# Reading an antibody interface on a HIRAN domain

The surface this binder covers is a set of strands, rich in acidic side chains, together with nearby loops and the C-terminal tail of a HIRAN domain-containing protein from Anthozoa. The binder is an antibody Fv.

Target sequence: MFEMYIEATVRGYHAYLDDASVRIGEILACEMELDNSHDKYAVAIKNQDGNLVGHVPKELSRLFHKFLDDFGELEAECIGNRLNAGKGKGVEIPVDYRLVGNDVYLGKLKRKLSKKDFADDINMSKIQRIIES

Starting binder: VH: DVQLQESGPSLVKPSQTLSLTCSVTGDSLTNYSISWIRKFPGNRLEYMGYVSHFGLTYYNPSLKSRISITRDTSKNQYYLDLNSVTTEDTATYYCANFGGVYWGQGTLVTVSA VL: DIVLTQSPATLSVTPGNSVSLSCRASQSVGRNLHWYQQKSHESPRLLIKYAETSLSGIPSRFRGRGRGTRFRLSINSVETEDFGMYFCQQRYDSNRTFGGGTKLEIK

Predicted structure:
Amino acid sequence: MFEMYIEATVRGYHAYLDDASVRIGEILACEMELDNSHDKYAVAIKNQDGNLVGHVPKELSRLFHKFLDDFGELEAECIGNRLNAGKGKGVEIPVDYRLVGNDVYLGKLKRKLSKKDFADDINMSKIQRIIES
Amino acid sequence: DVQLQESGPSLVKPSQTLSLTCSVTGDSLTNYSISWIRKFPGNRLEYMGYVSHFGLTYYNPSLKSRISITRDTSKNQYYLDLNSVTTEDTATYYCANFGGVYWGQGTLVTVSA
Amino acid sequence: DIVLTQSPATLSVTPGNSVSLSCRASQSVGRNLHWYQQKSHESPRLLIKYAETSLSGIPSRFRGRGRGTRFRLSINSVETEDFGMYFCQQRYDSNRTFGGGTKLEIK
């Protein structure tokens, strides 16, 4: 079993009223939003209370959605206060996305992301073996 | 107001197991990912490993034969066990959340005969 | 293991002057580098995450930059509360190694 981390954001936070529901260190659930008529690859982000707090950025969403659909594990950890970078993306939550799966799949995913125009806006860790304690 | 606090013995004899607890209080969150870090005399920091909120672990290769990091989700407590200690394990031990924003105050553990 | 080499080991400075602390990685870590401050008898304090991003509440005189193998922490107009130890930490590898530290002390 292997993991990697991708530093990115949760988008759309300003559309959700409960700012106090996302704290630094909080683990956020990442779920395929299968009933989203506007984006069939949407990945919803939910806090520990089950409340929607945003979505995976559209640039990542298709690859993350496919990863989940292929039985990958995905979560996000809040790593800082909410921010607005002034790039028209609204208020975002800085997170580390944690991907757990096999090393071949994670390797392919990492290579695909490295070729994207936005690759400089994200930061990816080494793919690392992990063990169940 | 999240607070992390290390607890456990301040003195351990060589060859014994060092056992520490990290308690997380002041917050309703129950599932943290927690790292253990130690600081040796002379200001050298060593990352020991972490446990994720799923219970998955990573251990520093230099420690992997001796270390266990575990958790009790019902108590919001995280545990460090380090087996077969020597005087070289004398250090201040910290727990921290995975992102490194919240740290405990640290606890000095001396390994001495 | 990824080895982080910090230089200088000790930096003596008069308050009001500016300094730059160096961290070199033995292999590329991208931007996966954090900077910590640790004052005597205190826990480490995260100043800069991912090479260049300050945490909320960190004074603007602290600025990180770098990518790959070479990183710097700048402190413009050092204040008396800034004296202490500074550590870089890489987070590219799960063995999240630290540099040996730079001691910032009053001249």

Numbering runs sequentially along each chain, not by an antibody scheme. Binder residues are marked heavy or light, and each mutant is compared with the template, the best design so far. All structures and effects at the interface are computed, not measured.

## Light L55V

Before light L55V goes on the order sheet, does it hurt binding? No, it is predicted to help. Neither leucine nor valine at this CDR-L2 position holds a steady contact with the target, so the contacts do not explain the gain. This mutant becomes the template.

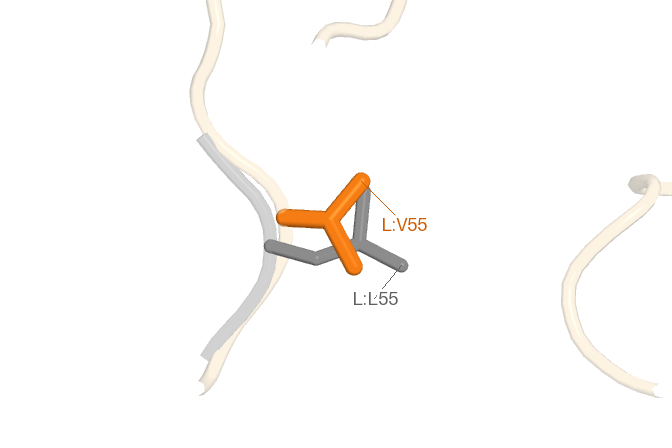
Light L55V, with the old side chain gray and the new one orange; target residues, blue in close-ups, are too distant to appear here. The close-ups each come from a single predicted structure, whose polar contacts are dashed; the discussion ignores those that don't recur across predictions.

## Light S94G

Would light S94G bind more weakly than the template, or more strongly? Much more weakly, the prediction says. The CDR-L3 serine rests against target Q128, which glycine hardly reaches, and light N32 loses its hydrogen bond to target N123 as light R31 gains one. Glycine may also loosen the loop.

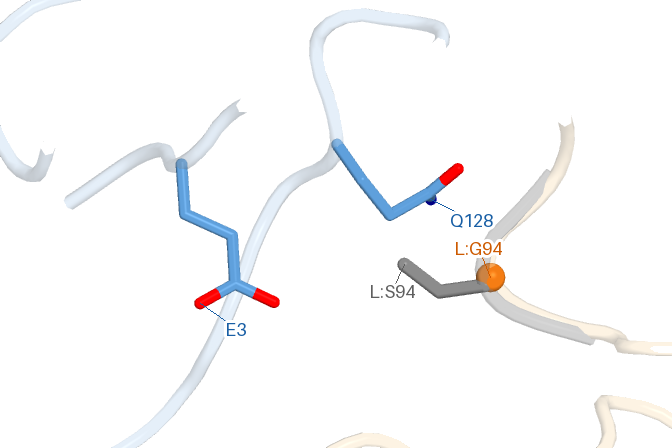
Light S94G beside target E3 and Q128.

## Heavy S52R

In which direction does heavy S52R push predicted binding? Sharply downward. The CDR-H2 serine hydrogen-bonds to target R98, whereas the mutant has no reliable pose. A long, positive side chain probably crowds and repels that arginine.

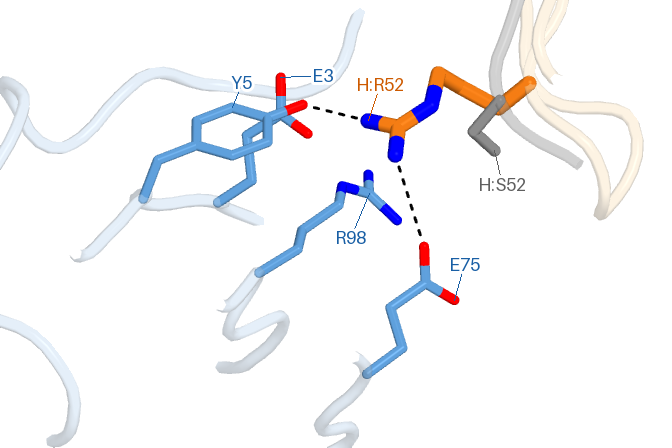
Heavy S52R with target E3, Y5, E75 and R98.

## Light R31K/D93G

Does light R31K/D93G hurt binding? Yes, predicted binding suffers badly. In the template, light R31 in CDR-L1 hydrogen-bonds to the backbone of target D120 and I122, and light D93 in CDR-L3 forms a salt bridge with target K126. The mutant cannot be placed with confidence. Lysine lacks arginine's forked hydrogen-bonding tip and glycine has no charge, so either swap could be responsible.

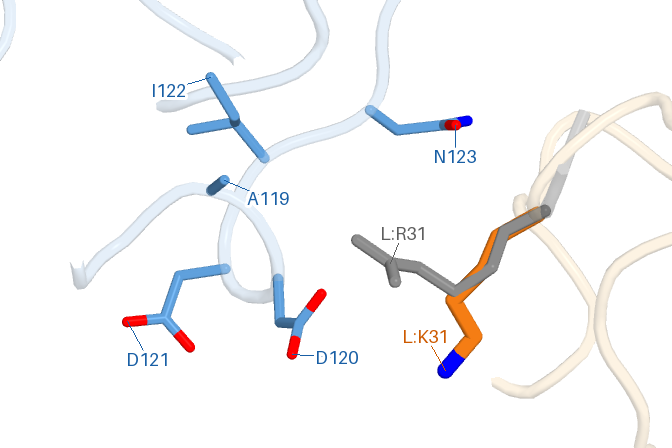
Light R31K, laid onto the template's pose, near target D120, I122 and N123.

## Heavy N31R/Y50H/V101A

Would heavy N31R/Y50H/V101A bind more weakly or more strongly? More strongly, as modelled. In CDR-H1, heavy R31 keeps the asparagine's backbone hydrogen bond to target Q48, while its longer side chain lies against target I27 and Q48 and bonds to the backbone of target N47.

Heavy H50 in CDR-H2 preserves the tyrosine's hydrogen bond to target E3, and heavy A101 in CDR-H3 gives up most of the valine's contact with target I24. The arginine's reach is a plausible benefit, but no swap is tested alone. All three enter the template.

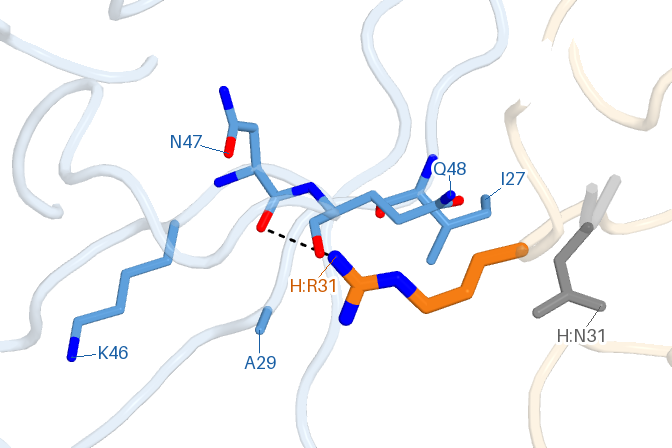
Heavy N31R beside target I27, N47 and Q48.

## Heavy F54Y with light R31N/D93A

Which way does heavy F54Y with light R31N/D93A move binding? Far downward in the prediction, with no dependable pose. Heavy F54 in CDR-H2 normally lies against target E73 and E75. On the light chain, asparagine may be too short to replace the arginine's backbone bonds, and alanine cannot pair with target K126. The same two light positions have changed together again, so their roles remain entangled.

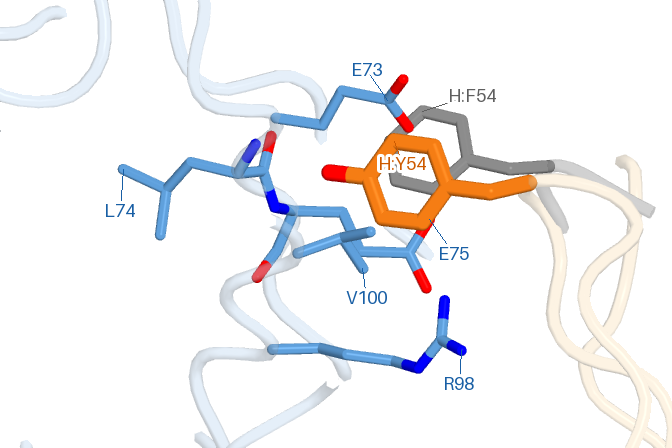
Heavy F54Y, laid onto the template's pose, near target E73 and E75.

## Heavy Y58Q/G99H

Does heavy Y58Q/G99H cost any binding? Yes, a great deal is the expectation. Heavy Q58 in CDR-H2 trades the tyrosine's packing on target Q128 for a hydrogen bond to the backbone of target R129. Heavy H99 in CDR-H3 meets target I79 and D96, in place of the glycine's backbone bond to target E77. Heavy H50 also loses target E3, suggesting that the new contacts unsettle existing ones.

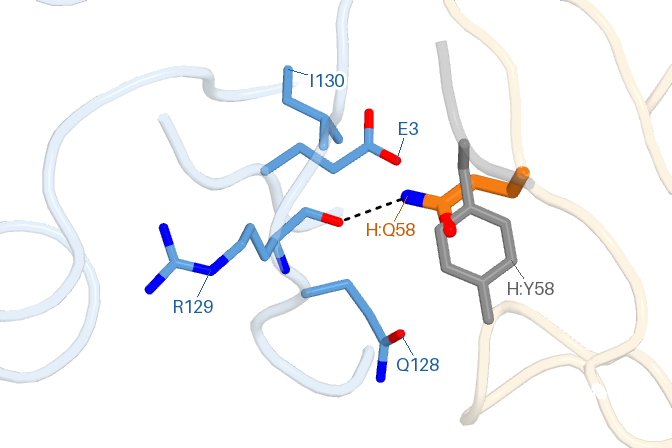
Heavy Y58Q with target E3, Q128, R129 and I130.

## Light S94G in the current template

Would light S94G be weaker or stronger in this background? Much weaker again, by prediction. The serine now hydrogen-bonds to target E3 as well as resting on target Q128; glycine loses the bond and only grazes the glutamine. Two setbacks from the same lone swap suggest that this small polar side chain matters.

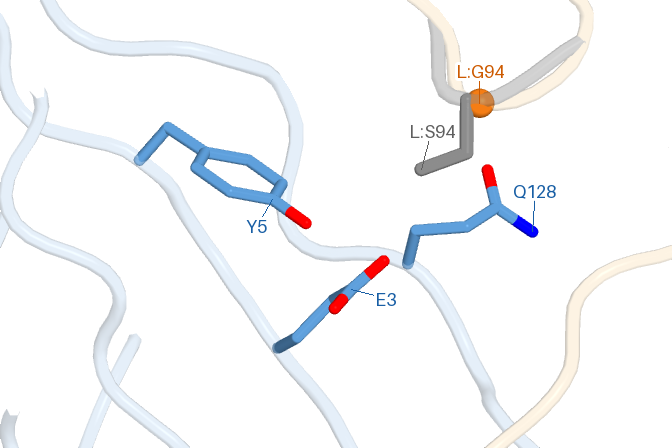
Light S94G near target E3, Y5 and Q128.

## Heavy L29F/G55P

Where does heavy L29F/G55P push predicted binding? Nowhere much; it stays about level. In CDR-H1, the leucine's packing on target E26 and Q48 dwindles to a brush with the latter. In CDR-H2, proline keeps the glycine's backbone-to-backbone bond with target S133 and adds packing there. Loss and gain may cancel, and the template stands.

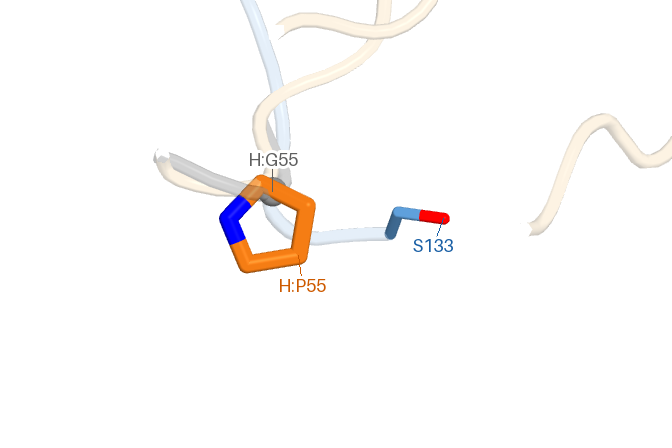
Heavy G55P against target S133.

## Heavy Y32N/Y58V

Before ordering heavy Y32N/Y58V, should we expect binding to suffer? Yes, predicted binding falls steeply. Heavy Y32 in CDR-H1 only skims target G25 and I27, and asparagine makes no lasting contact. Valine at heavy 58 loses the ring's packing on target Q128, and the salt bridge from heavy D27 to target R23 also disappears. Both mutants lacking heavy Y58 fare poorly, though each carries another swap.

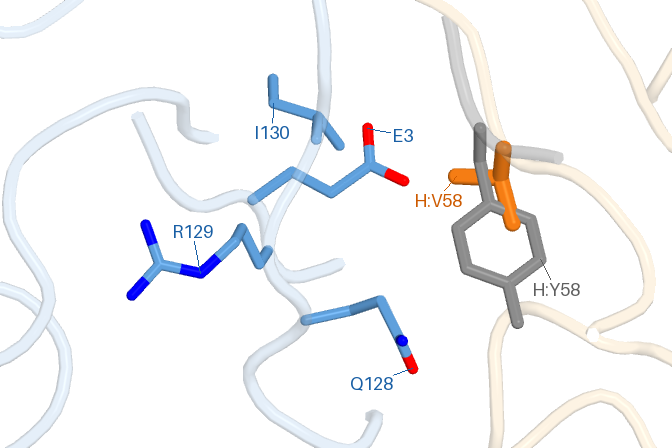
Heavy Y58V with target E3, Q128, R129 and I130.

## Light N32F

Would light N32F be the weaker binder or the stronger? Far weaker, according to the model, which finds no convincing pose. The CDR-L1 asparagine hydrogen-bonds to the backbone of target M124. Phenylalanine's side chain cannot make that bond and is probably too bulky here.

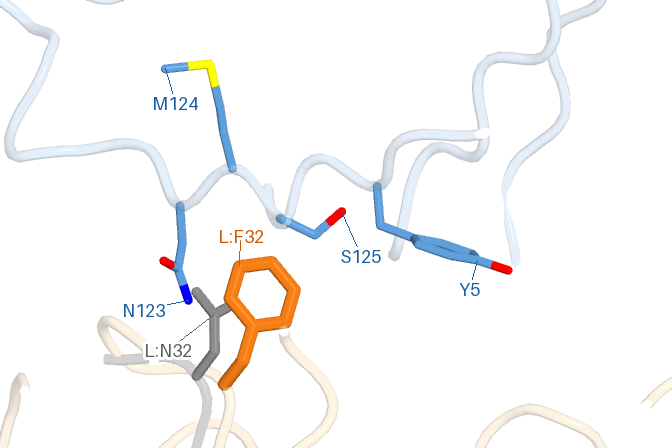
Light N32F near target Y5, N123, M124 and S125.

## Heavy S28N/F54Y/A101D

In which direction does heavy S28N/F54Y/A101D take predicted binding? Downward. Heavy position 28 in CDR-H1 has no steady contact before or after. Heavy Y54 retains only a trace of the phenylalanine's packing on target E73 and E75. Heavy D101 touches target I24 more fully than alanine but brings a negative charge close to target E77. Lost packing, repulsion or both could account for the drop.

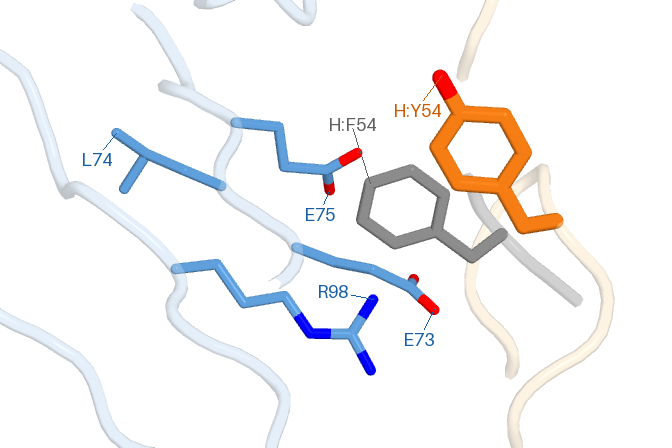
Heavy F54Y beside target E73, E75 and R98.

## Heavy F98L/Y102W with light Y92F

Does heavy F98L/Y102W with light Y92F harm binding? Yes, severely in the prediction, and the pose becomes uncertain. In the template's CDR-H3, heavy F98 rests on target Y5, while heavy Y102 lies against target I24 and bonds to its backbone. Light Y92 in CDR-L3 covers target S125 and K126. The swaps remove a ring and two hydroxyls while enlarging another ring, and none can be singled out.

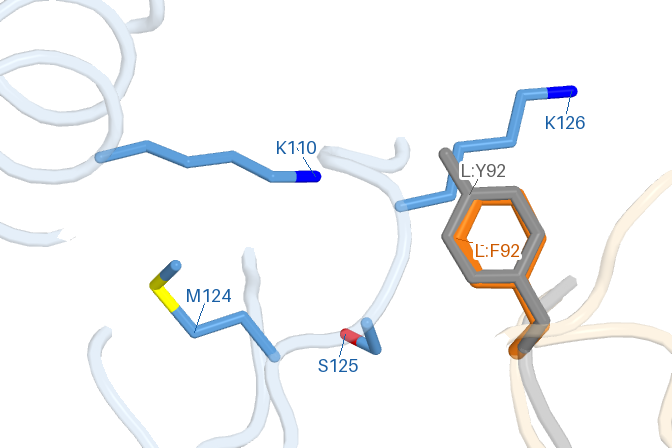
Light Y92F with target M124, S125 and K126.

## Heavy Y32V/L56W

Would heavy Y32V/L56W bind more weakly than the template, or more strongly? More strongly, the model suggests. Valine, like the tyrosine, only skims target G25 and I27. In CDR-H2, tryptophan keeps the leucine's contacts with target M1, V100, I130 and E132, extends to target I131 and E73, and hydrogen-bonds to that glutamate.

A broad ring with a hydrogen-bond donor seems to suit this greasy patch with an acidic rim, although the swaps are not separated. Both join the template.

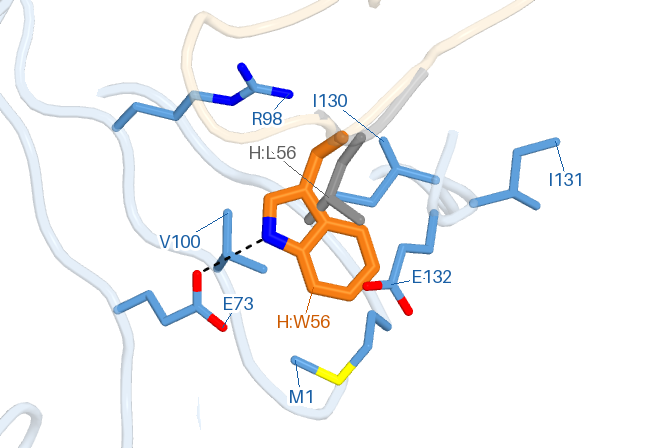
Heavy L56W among target M1, E73, V100, I130, I131 and E132.

## Heavy T30H/R31K/F98I

Which way does heavy T30H/R31K/F98I shift predicted binding? Downward. Histidine in CDR-H1 keeps the threonine's backbone bond to target Q48 but replaces its side-chain bond with packing. Lysine loses the arginine's packing on target I27, and isoleucine scarcely reaches target Y5 and E77, where the phenylalanine sits. These losses may add up.

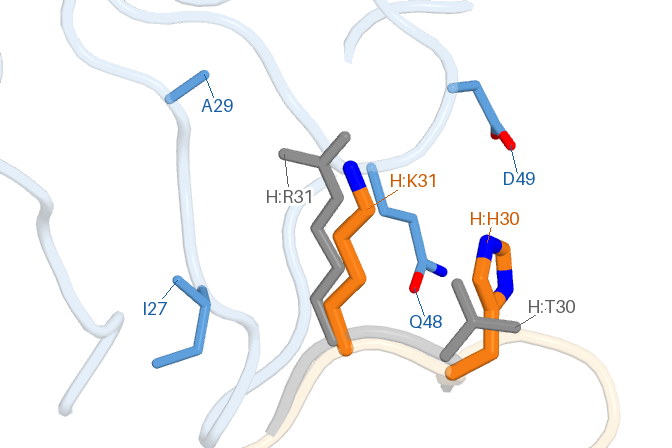
Heavy R31K and T30H near target I27, Q48 and D49.

## What this target wants

The best design carries light L55V and heavy N31R/Y32V/Y50H/L56W/V101A. Its interface is modelled with confidence, and it is predicted to bind far better than the starting design.

Final binder: VH: DVQLQESGPSLVKPSQTLSLTCSVTGDSLTRVSISWIRKFPGNRLEYMGHVSHFGWTYYNPSLKSRISITRDTSKNQYYLDLNSVTTEDTATYYCANFGGAYWGQGTLVTVSA VL: DIVLTQSPATLSVTPGNSVSLSCRASQSVGRNLHWYQQKSHESPRLLIKYAETSVSGIPSRFRGRGRGTRFRLSINSVETEDFGMYFCQQRYDSNRTFGGGTKLEIK

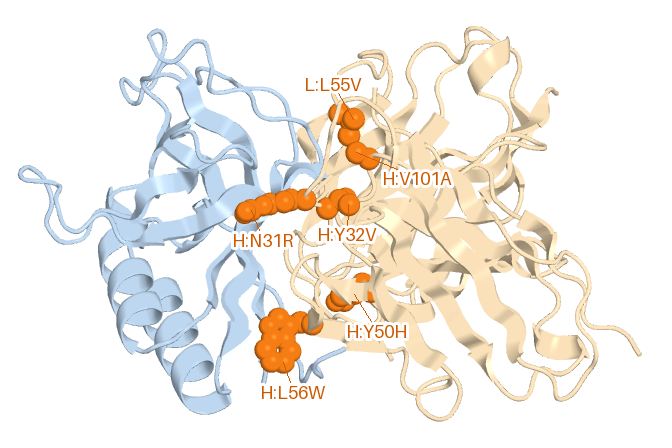
The final complex, with the target pale blue, the binder pale orange and the changed side chains as orange spheres.

On the heavy chain, the predictions favor a long arginine at 31 against target I27 and Q48, a hydrogen-bonding residue at 50 facing target E3, and tryptophan at 56 over the patch around target M1, V100 and I130. They also favor keeping the rings of heavy F54, Y58 and F98 on target E75, Q128 and Y5, respectively. These preferences all come from combined swaps.

On the light chain, single swaps support small polar side chains: N32 for the backbone of target M124, and S94 for target E3 and Q128. Grouped swaps suggest keeping light R31 for the backbone of target D120 and I122, and light D93 opposite target K126. Valine is favored at light 55, for reasons the contacts leave open.

The predictions argue against arginine at heavy 52 beside target R98, a bulky ring at light 32, glycine at light 94 and, more tentatively, an acid at heavy 101 near target E77.